A binder at this site on the KTSC domain-containing protein from Bacteroides uniformis had a mixed surface to satisfy. Small hydrophobic side chains and a proline needed covering, while the aspartate, serines and amides among them needed hydrogen-bonding partners in return for any water they lost. All structures and outcomes here were computed, and no affinity was measured.

The target sequence: MFNFVHLEYSPCCGTITIYGGDIMKMIAVDSSNVECIGYENGVIEVHFHNGYAYRYPNCTEDLFNKFLASPSKGQFVHNVLKGRGETRIR

The starting antibody Fv: VH: QVQLQQSGSEMARPGASVKLPCKASGDTFTRYVIHWVKQRHGHGPEWIGNIVVATGYTNYAEKFKNKVTLTVDRSSRTVYMHLSRLTSEDSAVYYCTRESDRRGFYYWGQGTSLTVSS VL: DILMTQTPLSLPVSLGDQASISCRSSQNLDNGINGNLLEWYLQRPGQSPKLLIYKVSNRFSGVPDRFSGSGSGTDFTLKISRVEAEDLGIYYCFQAPATPYTFGGGTKLEIK

Structure prediction before any mutation:
Amino acid sequence: MFNFVHLEYSPCCGTITIYGGDIMKMIAVDSSNVECIGYENGVIEVHFHNGYAYRYPNCTEDLFNKFLASPSKGQFVHNVLKGRGETRIR
Amino acid sequence: QVQLQQSGSEMARPGASVKLPCKASGDTFTRYVIHWVKQRHGHGPEWIGNIVVATGYTNYAEKFKNKVTLTVDRSSRTVYMHLSRLTSEDSAVYYCTRESDRRGFYYWGQGTSLTVSS
Amino acid sequence: DILMTQTPLSLPVSLGDQASISCRSSQNLDNGINGNLLEWYLQRPGQSPKLLIYKVSNRFSGVPDRFSGSGSGTDFTLKISRVEAEDLGIYYCFQAPATPYTFGGGTKLEIK
């Protein structure tokens, strides 16, 4: 697992994170709770507007696409992602 | 204020294809999920599908999967709904809309009236 | 697909009357993920739909407090405590997030 390689004013939109030897693209979303999300190698990464960030393991790309399209990102995190053995990273 | 801009009227012949634009204003376009709704004259609205602007990922109602394709041009901040093999049944008003975080569809385009006739 | 059934199809009223519109879903809208994402829209002639109520009972900004939404599970109601001329039009209930998203068939609120 590599450290973050990130250089932007915005912490999310257009941000590139190196994770597990692969680049994770962070995508800004329209949400009161969630600032941006990304997916790579079975992991969803979520950055919240309050500054916290989490990684959720054991996720498929299909699940990530459903997350992106969901009507409530905050409720998706709470009801679908929480409890997967997530790690707070910030 | 963010607005969704649509063309007012479109005309097409049976068997043709048409491409209906939905242009968003504002700098946060890539955060949107844009939805499309069909409404035939005298009928209630029907949800067609949506597109995640950031990735181009799409979802369609089953009845529209073989009729509709949604695409996005991020540089022009425009989502397009492509309708193929047009028939008179495709004559309707088509709205684009977006919702924000469980608050429903607040932002609507003014609708495009599509007329399919010979 | 979740069917949304509205009653009545037409609701004639006098100005100042109370009005009540029912929406029933074919499935419980609380799926454990997003809760009851039941919405109410008003469409006036020649206009796009306007959001009135989201999440069953929350009035959208600028919606008068004479509008109220209630219900849970499969049964939902929109009430208008005192109908005004600007309230006339066709009301639709709407469900998400179950794909495909679906609207009710509509209830026309009209004079008489």

Heavy- and light-chain residues carry the prefixes H: and L:, numbered sequentially along each chain, and unprefixed residues are the target's. Each trial was made on the best design so far, the parent sequence.

At the start, CDR-H1 lay along A28, V29 and D30, and CDR-H2 rested on the helix bearing N65, L68 and A69. CDR-H3 bridged D30, S32 and the P71 loop, with H:R98 forming a salt bridge to D30. The light chain met P71 and the helix carrying N79 and V80.

The first trial changed Y to E at position L:101, a CDR-L3 residue that grazed A69 and P71. Predicted affinity fell relative to the parent sequence. The glutamate made no lasting contact, so the ring had probably supplied useful cover for this nonpolar patch, which a carboxylate could not replace.

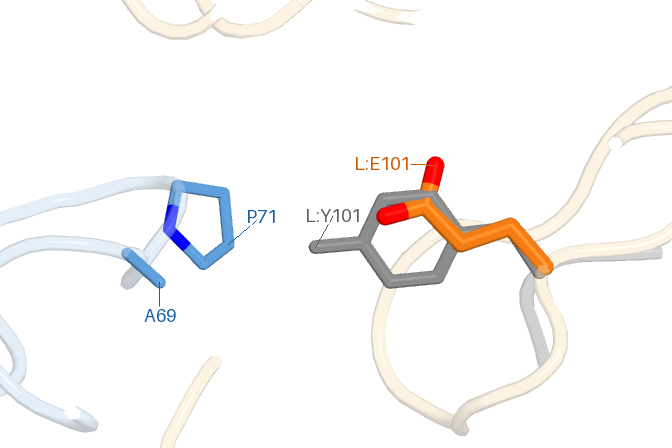
Y to E at L:101 beside A69 and P71, with the old side chain gray, the new one orange and target residues blue. Only one of the repeated predictions is pictured each time, with dashes for its possible hydrogen bonds; the description keeps to bonds found in a majority of the models.

The second trial changed T to E at position L:99, in the same loop, where the threonine had no steady contact with the target. Modelled in the complex, the variant seemed a stronger binder, and it became the parent sequence. The glutamate made no steady contact either, leaving the gain unexplained by the interface.

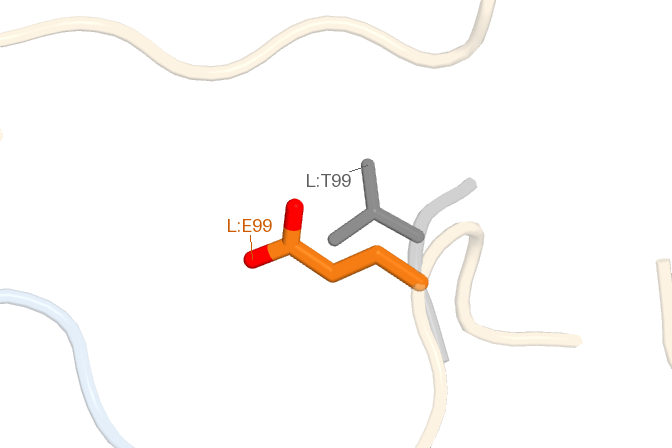
T to E at L:99, with no target residue close enough to draw.

Next came T to M at position H:30, in CDR-H1, which brushed A28. Predicted binding was judged equivalent, and the parent sequence stayed. Methionine also only brushed A28, suggesting that its extra length found little to bury, although elsewhere L:I33 settled against N79.

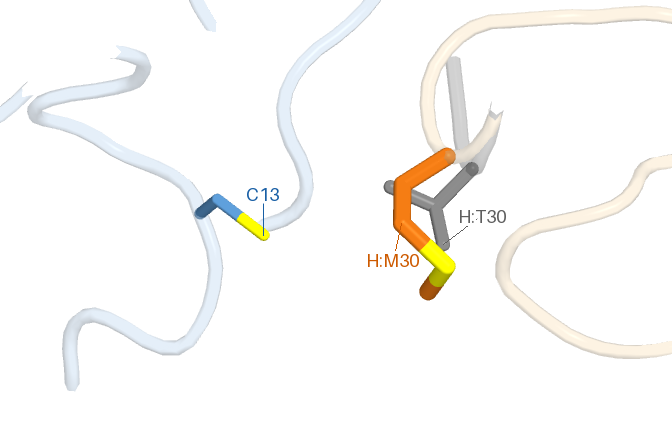
T to M at H:30, shown with C13.

The fourth trial changed N to S at position H:50, a CDR-H2 residue in slight contact with A69. The variant ranked below the parent sequence for predicted binding. Serine lost that contact, perhaps because it was too short to fill the space beside the helix.

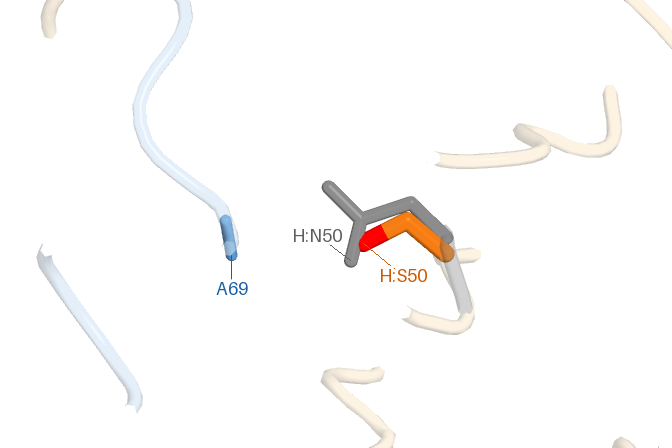
N to S at H:50, shown with A69.

In CDR-L1, N to Y at position L:34 replaced a residue that lightly touched P71, S72, Q75 and N79. Predicted affinity improved, and the substitution was carried forward. The tyrosine packed against S70, P71, S72 and Q75, with a backbone hydrogen bond to Q75. A broad ring plausibly covered this junction of loop and helix better than a small amide.

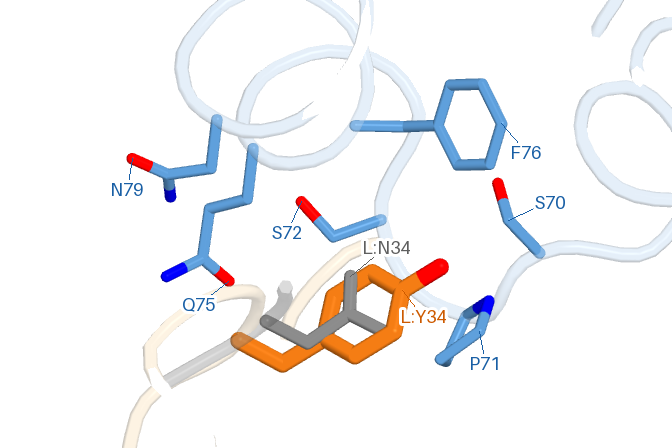
N to Y at L:34, among S70, P71, S72, Q75, F76 and N79.

The sixth trial changed A to F at position L:96, a CDR-L3 residue without steady target contact. In the model the variant seemed no different as a binder, and it was set aside. The phenylalanine reached P71, and H:R102 picked up contact with S72. Other side chains already covered the proline, which may be why another added so little.

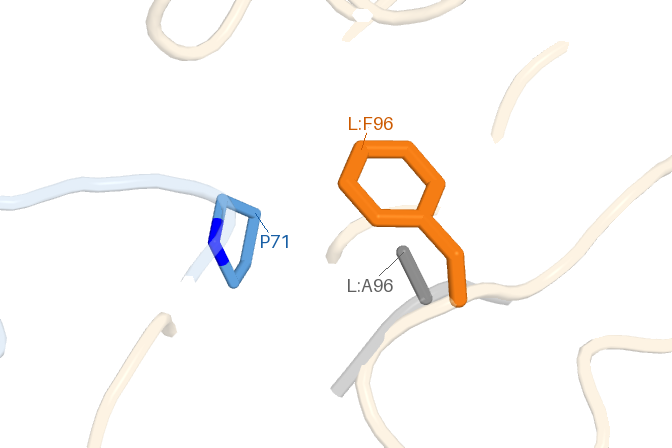
A to F at L:96, shown with P71.

Then came V to L at position H:52, where the CDR-H2 valine sat against L68 and A69. Predicted binding was judged far worse. The complex could not be modelled with confidence, so there were no new contacts to read. Leucine is also hydrophobic, but longer and branched farther out, which suggested a problem of shape.

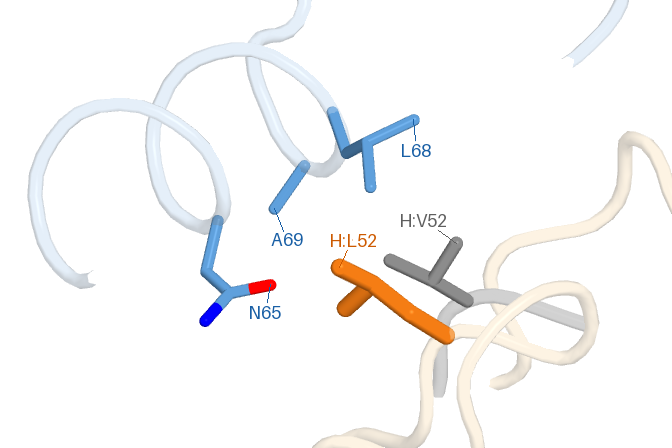
V to L at H:52, shown with N65, L68 and A69.

The eighth trial exchanged the same valine, with its contacts to L68 and A69, through V to M at position H:52. This variant ranked far below the parent sequence for predicted binding. Again no reliable pose emerged. Even a flexible, unbranched chain was poorly tolerated, consistent with limited room against the helix.

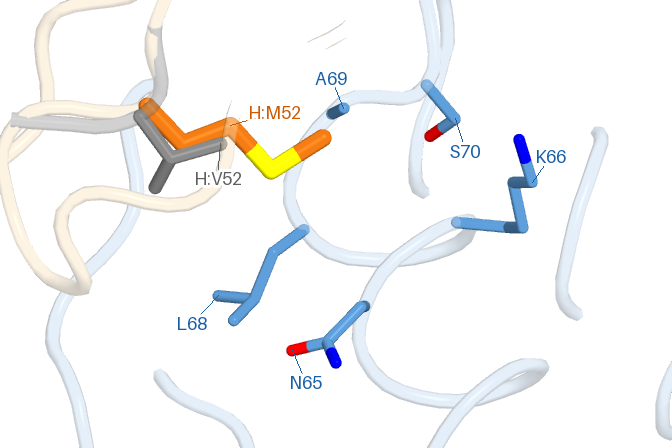
V to M at H:52, laid onto the earlier pose beside N65, K66, L68, A69 and S70.

Farther along CDR-H2, Y to T at position H:57 replaced a ring that lay against N65. Predicted affinity dropped sharply. Threonine still touched N65, and H:R102 gained contact with S72, so the contacts alone did not explain the loss. The tyrosine's breadth probably mattered, since a small side chain can touch the same residue while burying much less surface.

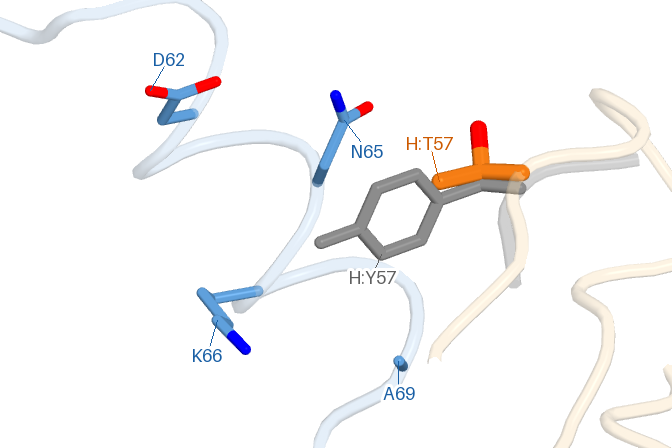
Y to T at H:57, shown with D62, N65, K66 and A69.

The tenth trial changed I to P at position L:33, in CDR-L1, where isoleucine packed on V80 and its backbone hydrogen-bonded to N79. The modelled variant seemed to bind about as well, and the parent sequence stayed. Proline kept the hydrogen bond but lost V80, while contact with S72 passed from L:Y34 to H:R102. The packing on V80 therefore looked dispensable.

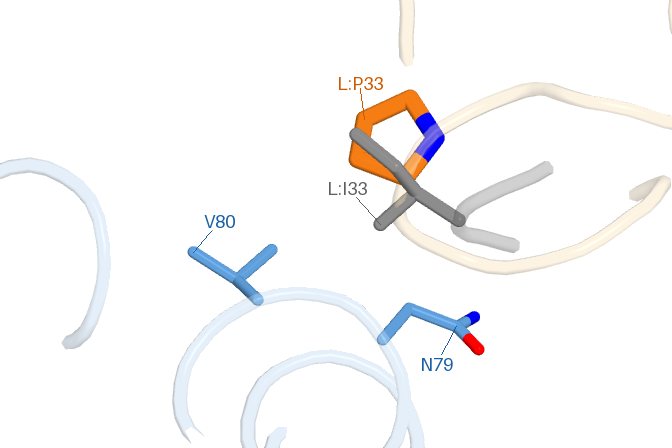
I to P at L:33, shown with N79 and V80.

Back in CDR-H2, A to F at position H:54 enlarged a residue that just reached I27. Predicted binding was judged much poorer. The ring did pack on K25 and I27, so added contact was no guarantee of benefit. Fitting it in may have strained the loop or disturbed its seating on the target.

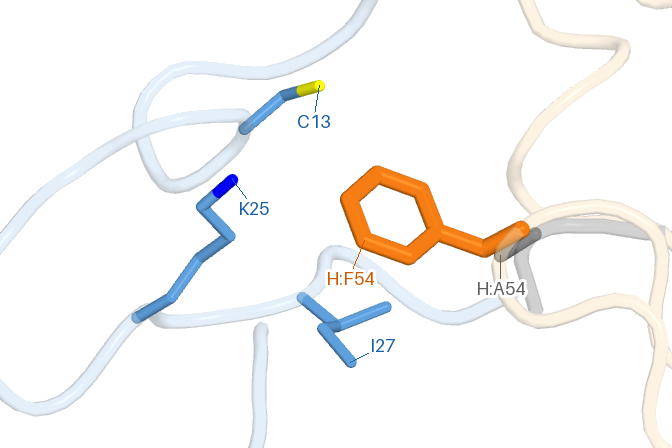
A to F at H:54, shown with C13, K25 and I27.

The twelfth trial changed V to W at position H:52, again replacing the valine against L68 and A69. The variant ranked lower for predicted binding. The antibody took a different pose, with the tryptophan on the target's F48, Y52 and Y54. As with leucine and methionine, the likeliest reading was that a larger side chain did not fit the original seat.

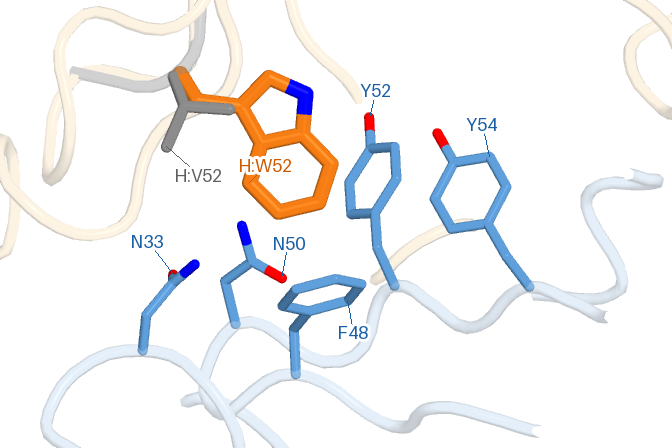
V to W at H:52, with the old binder laid onto the new pose, near the target's N33, F48, N50, Y52 and Y54.

Next, Y to D at position H:57 replaced the tyrosine resting on N65. Predicted affinity fell far below that of the parent sequence. No trustworthy pose was obtained. Aspartate, like threonine, lacked the ring's broad face, and its charge may have been a further liability near D62.

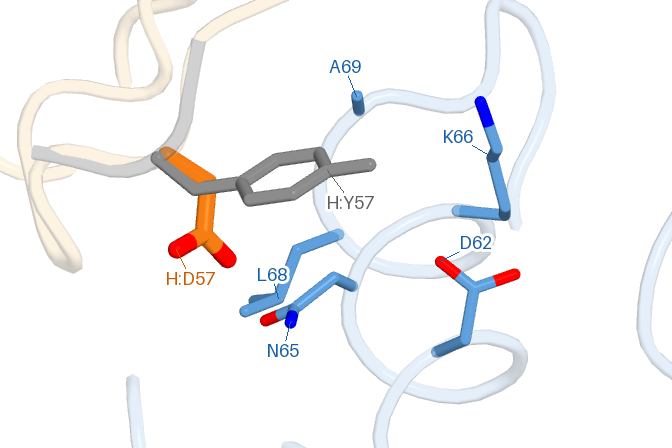
Y to D at H:57, laid onto the earlier pose beside D62, N65, K66, L68 and A69.

The fourteenth trial changed E to Y at position H:99, in CDR-H3, where glutamate packed against P71. The modelled variant seemed a stronger binder and became the parent sequence. Tyrosine kept that contact, and an aromatic face generally suits a proline ring better than a carboxylate does. The surroundings shifted too: H:D101 gave up its contact with S31 and its bond to the S32 backbone, and now packed on and hydrogen-bonded to S72. H:Y106 gained a hydrogen bond to D30, and L:I33 left V80. The gain could have come from the ring, the rearrangement or both.

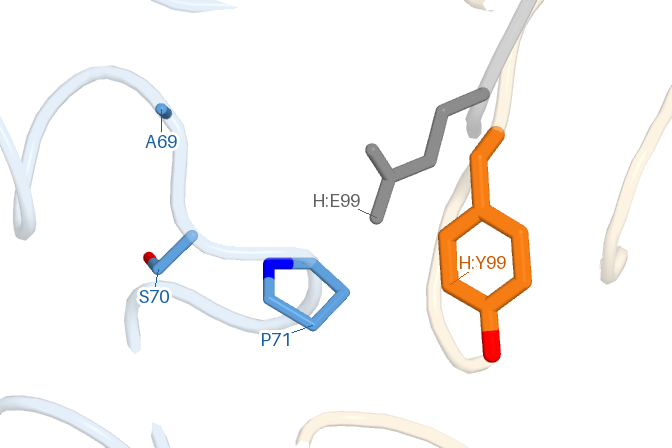
E to Y at H:99, shown with A69, S70 and P71.

In CDR-H1, R to K at position H:31 altered a residue that packed on A28 and V29 and shared a backbone-to-backbone hydrogen bond with D30. Predicted binding was judged unchanged, and the arginine stayed. Lysine kept the packing without that bond, while H:A54 settled against I27. Either long aliphatic stem apparently served.

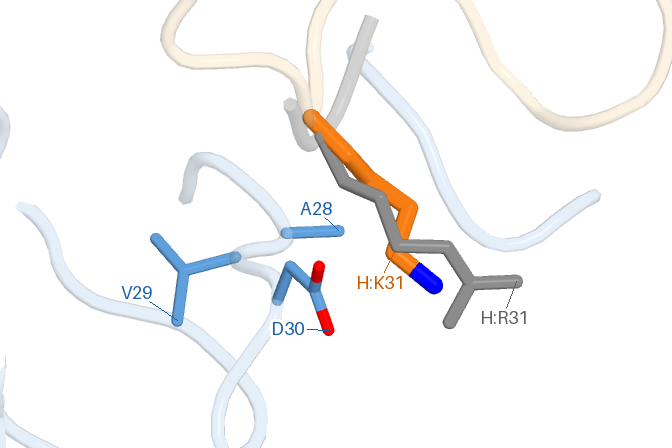
R to K at H:31, shown with A28, V29 and D30.

Its neighbor was changed from Y to H at position H:32, where tyrosine only skimmed D30. The variant ranked level with the parent sequence for predicted binding and was not kept. Histidine made no steady contact, suggesting that the original touch contributed little.

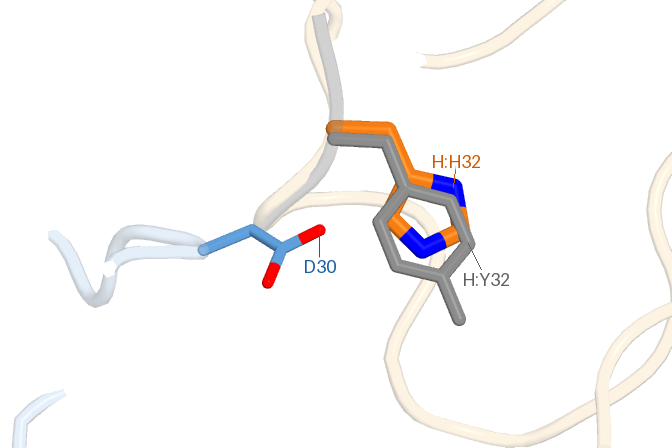
Y to H at H:32, shown with D30.

The seventeenth trial changed A to P at position L:98, a CDR-L3 residue with no steady hold on the target. Predicted affinity was retained, and the parent sequence stood. Proline likewise stayed clear of the target, and the loop seemed to tolerate its rigidity without benefiting.

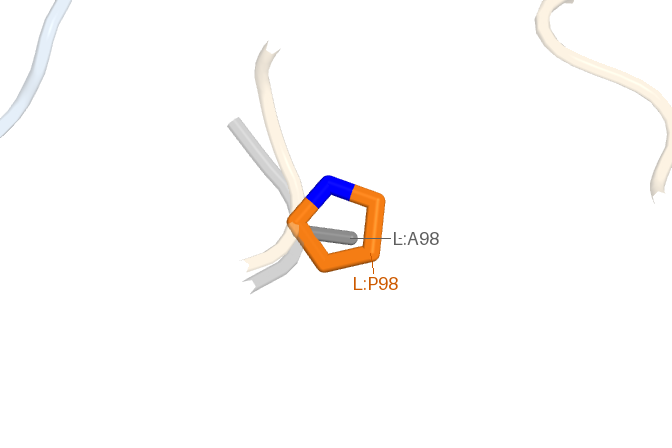
A to P at L:98, with no target residue close enough to draw.

The best design thus combined T to E at L:99, N to Y at L:34 and E to Y at H:99. It was predicted to bind far better than the start, with a confidently modelled interface.

The final sequence: VH: QVQLQQSGSEMARPGASVKLPCKASGDTFTRYVIHWVKQRHGHGPEWIGNIVVATGYTNYAEKFKNKVTLTVDRSSRTVYMHLSRLTSEDSAVYYCTRYSDRRGFYYWGQGTSLTVSS VL: DILMTQTPLSLPVSLGDQASISCRSSQNLDNGIYGNLLEWYLQRPGQSPKLLIYKVSNRFSGVPDRFSGSGSGTDFTLKISRVEAEDLGIYYCFQAPAEPYTFGGGTKLEIK

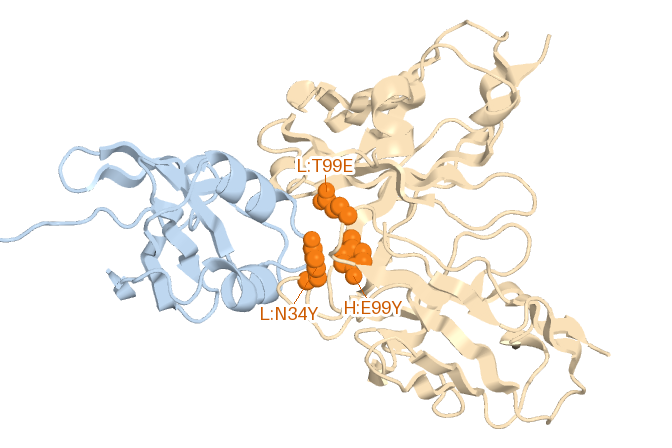
The final complex, with the target pale blue, the binder pale orange and side chains that differ from the start as orange spheres.

The predictions favored nonpolar and aromatic cover around P71, supplied by H:Y99, L:L37, L:P97 and L:Y101. They also favored tyrosine at L:34, although its contacts were not prominent in the final model, and glutamate at L:99, for no visible reason. Against the helix from N65 to A69, they preferred a compact valine at H:52, a broad ring at H:57 and asparagine over serine at H:50, with a small residue at H:54 near I27.

The modelled polar anchors were H:R98 and H:Y106 on D30, H:D101 on S72 and the L:33 backbone on N79, though the three side chains were never varied. A long basic residue at H:31 served to cover A28 and V29. The changes to avoid, by these predictions, were added bulk at H:52 or H:54, a small polar or acidic residue at H:57, and a carboxylate facing P71.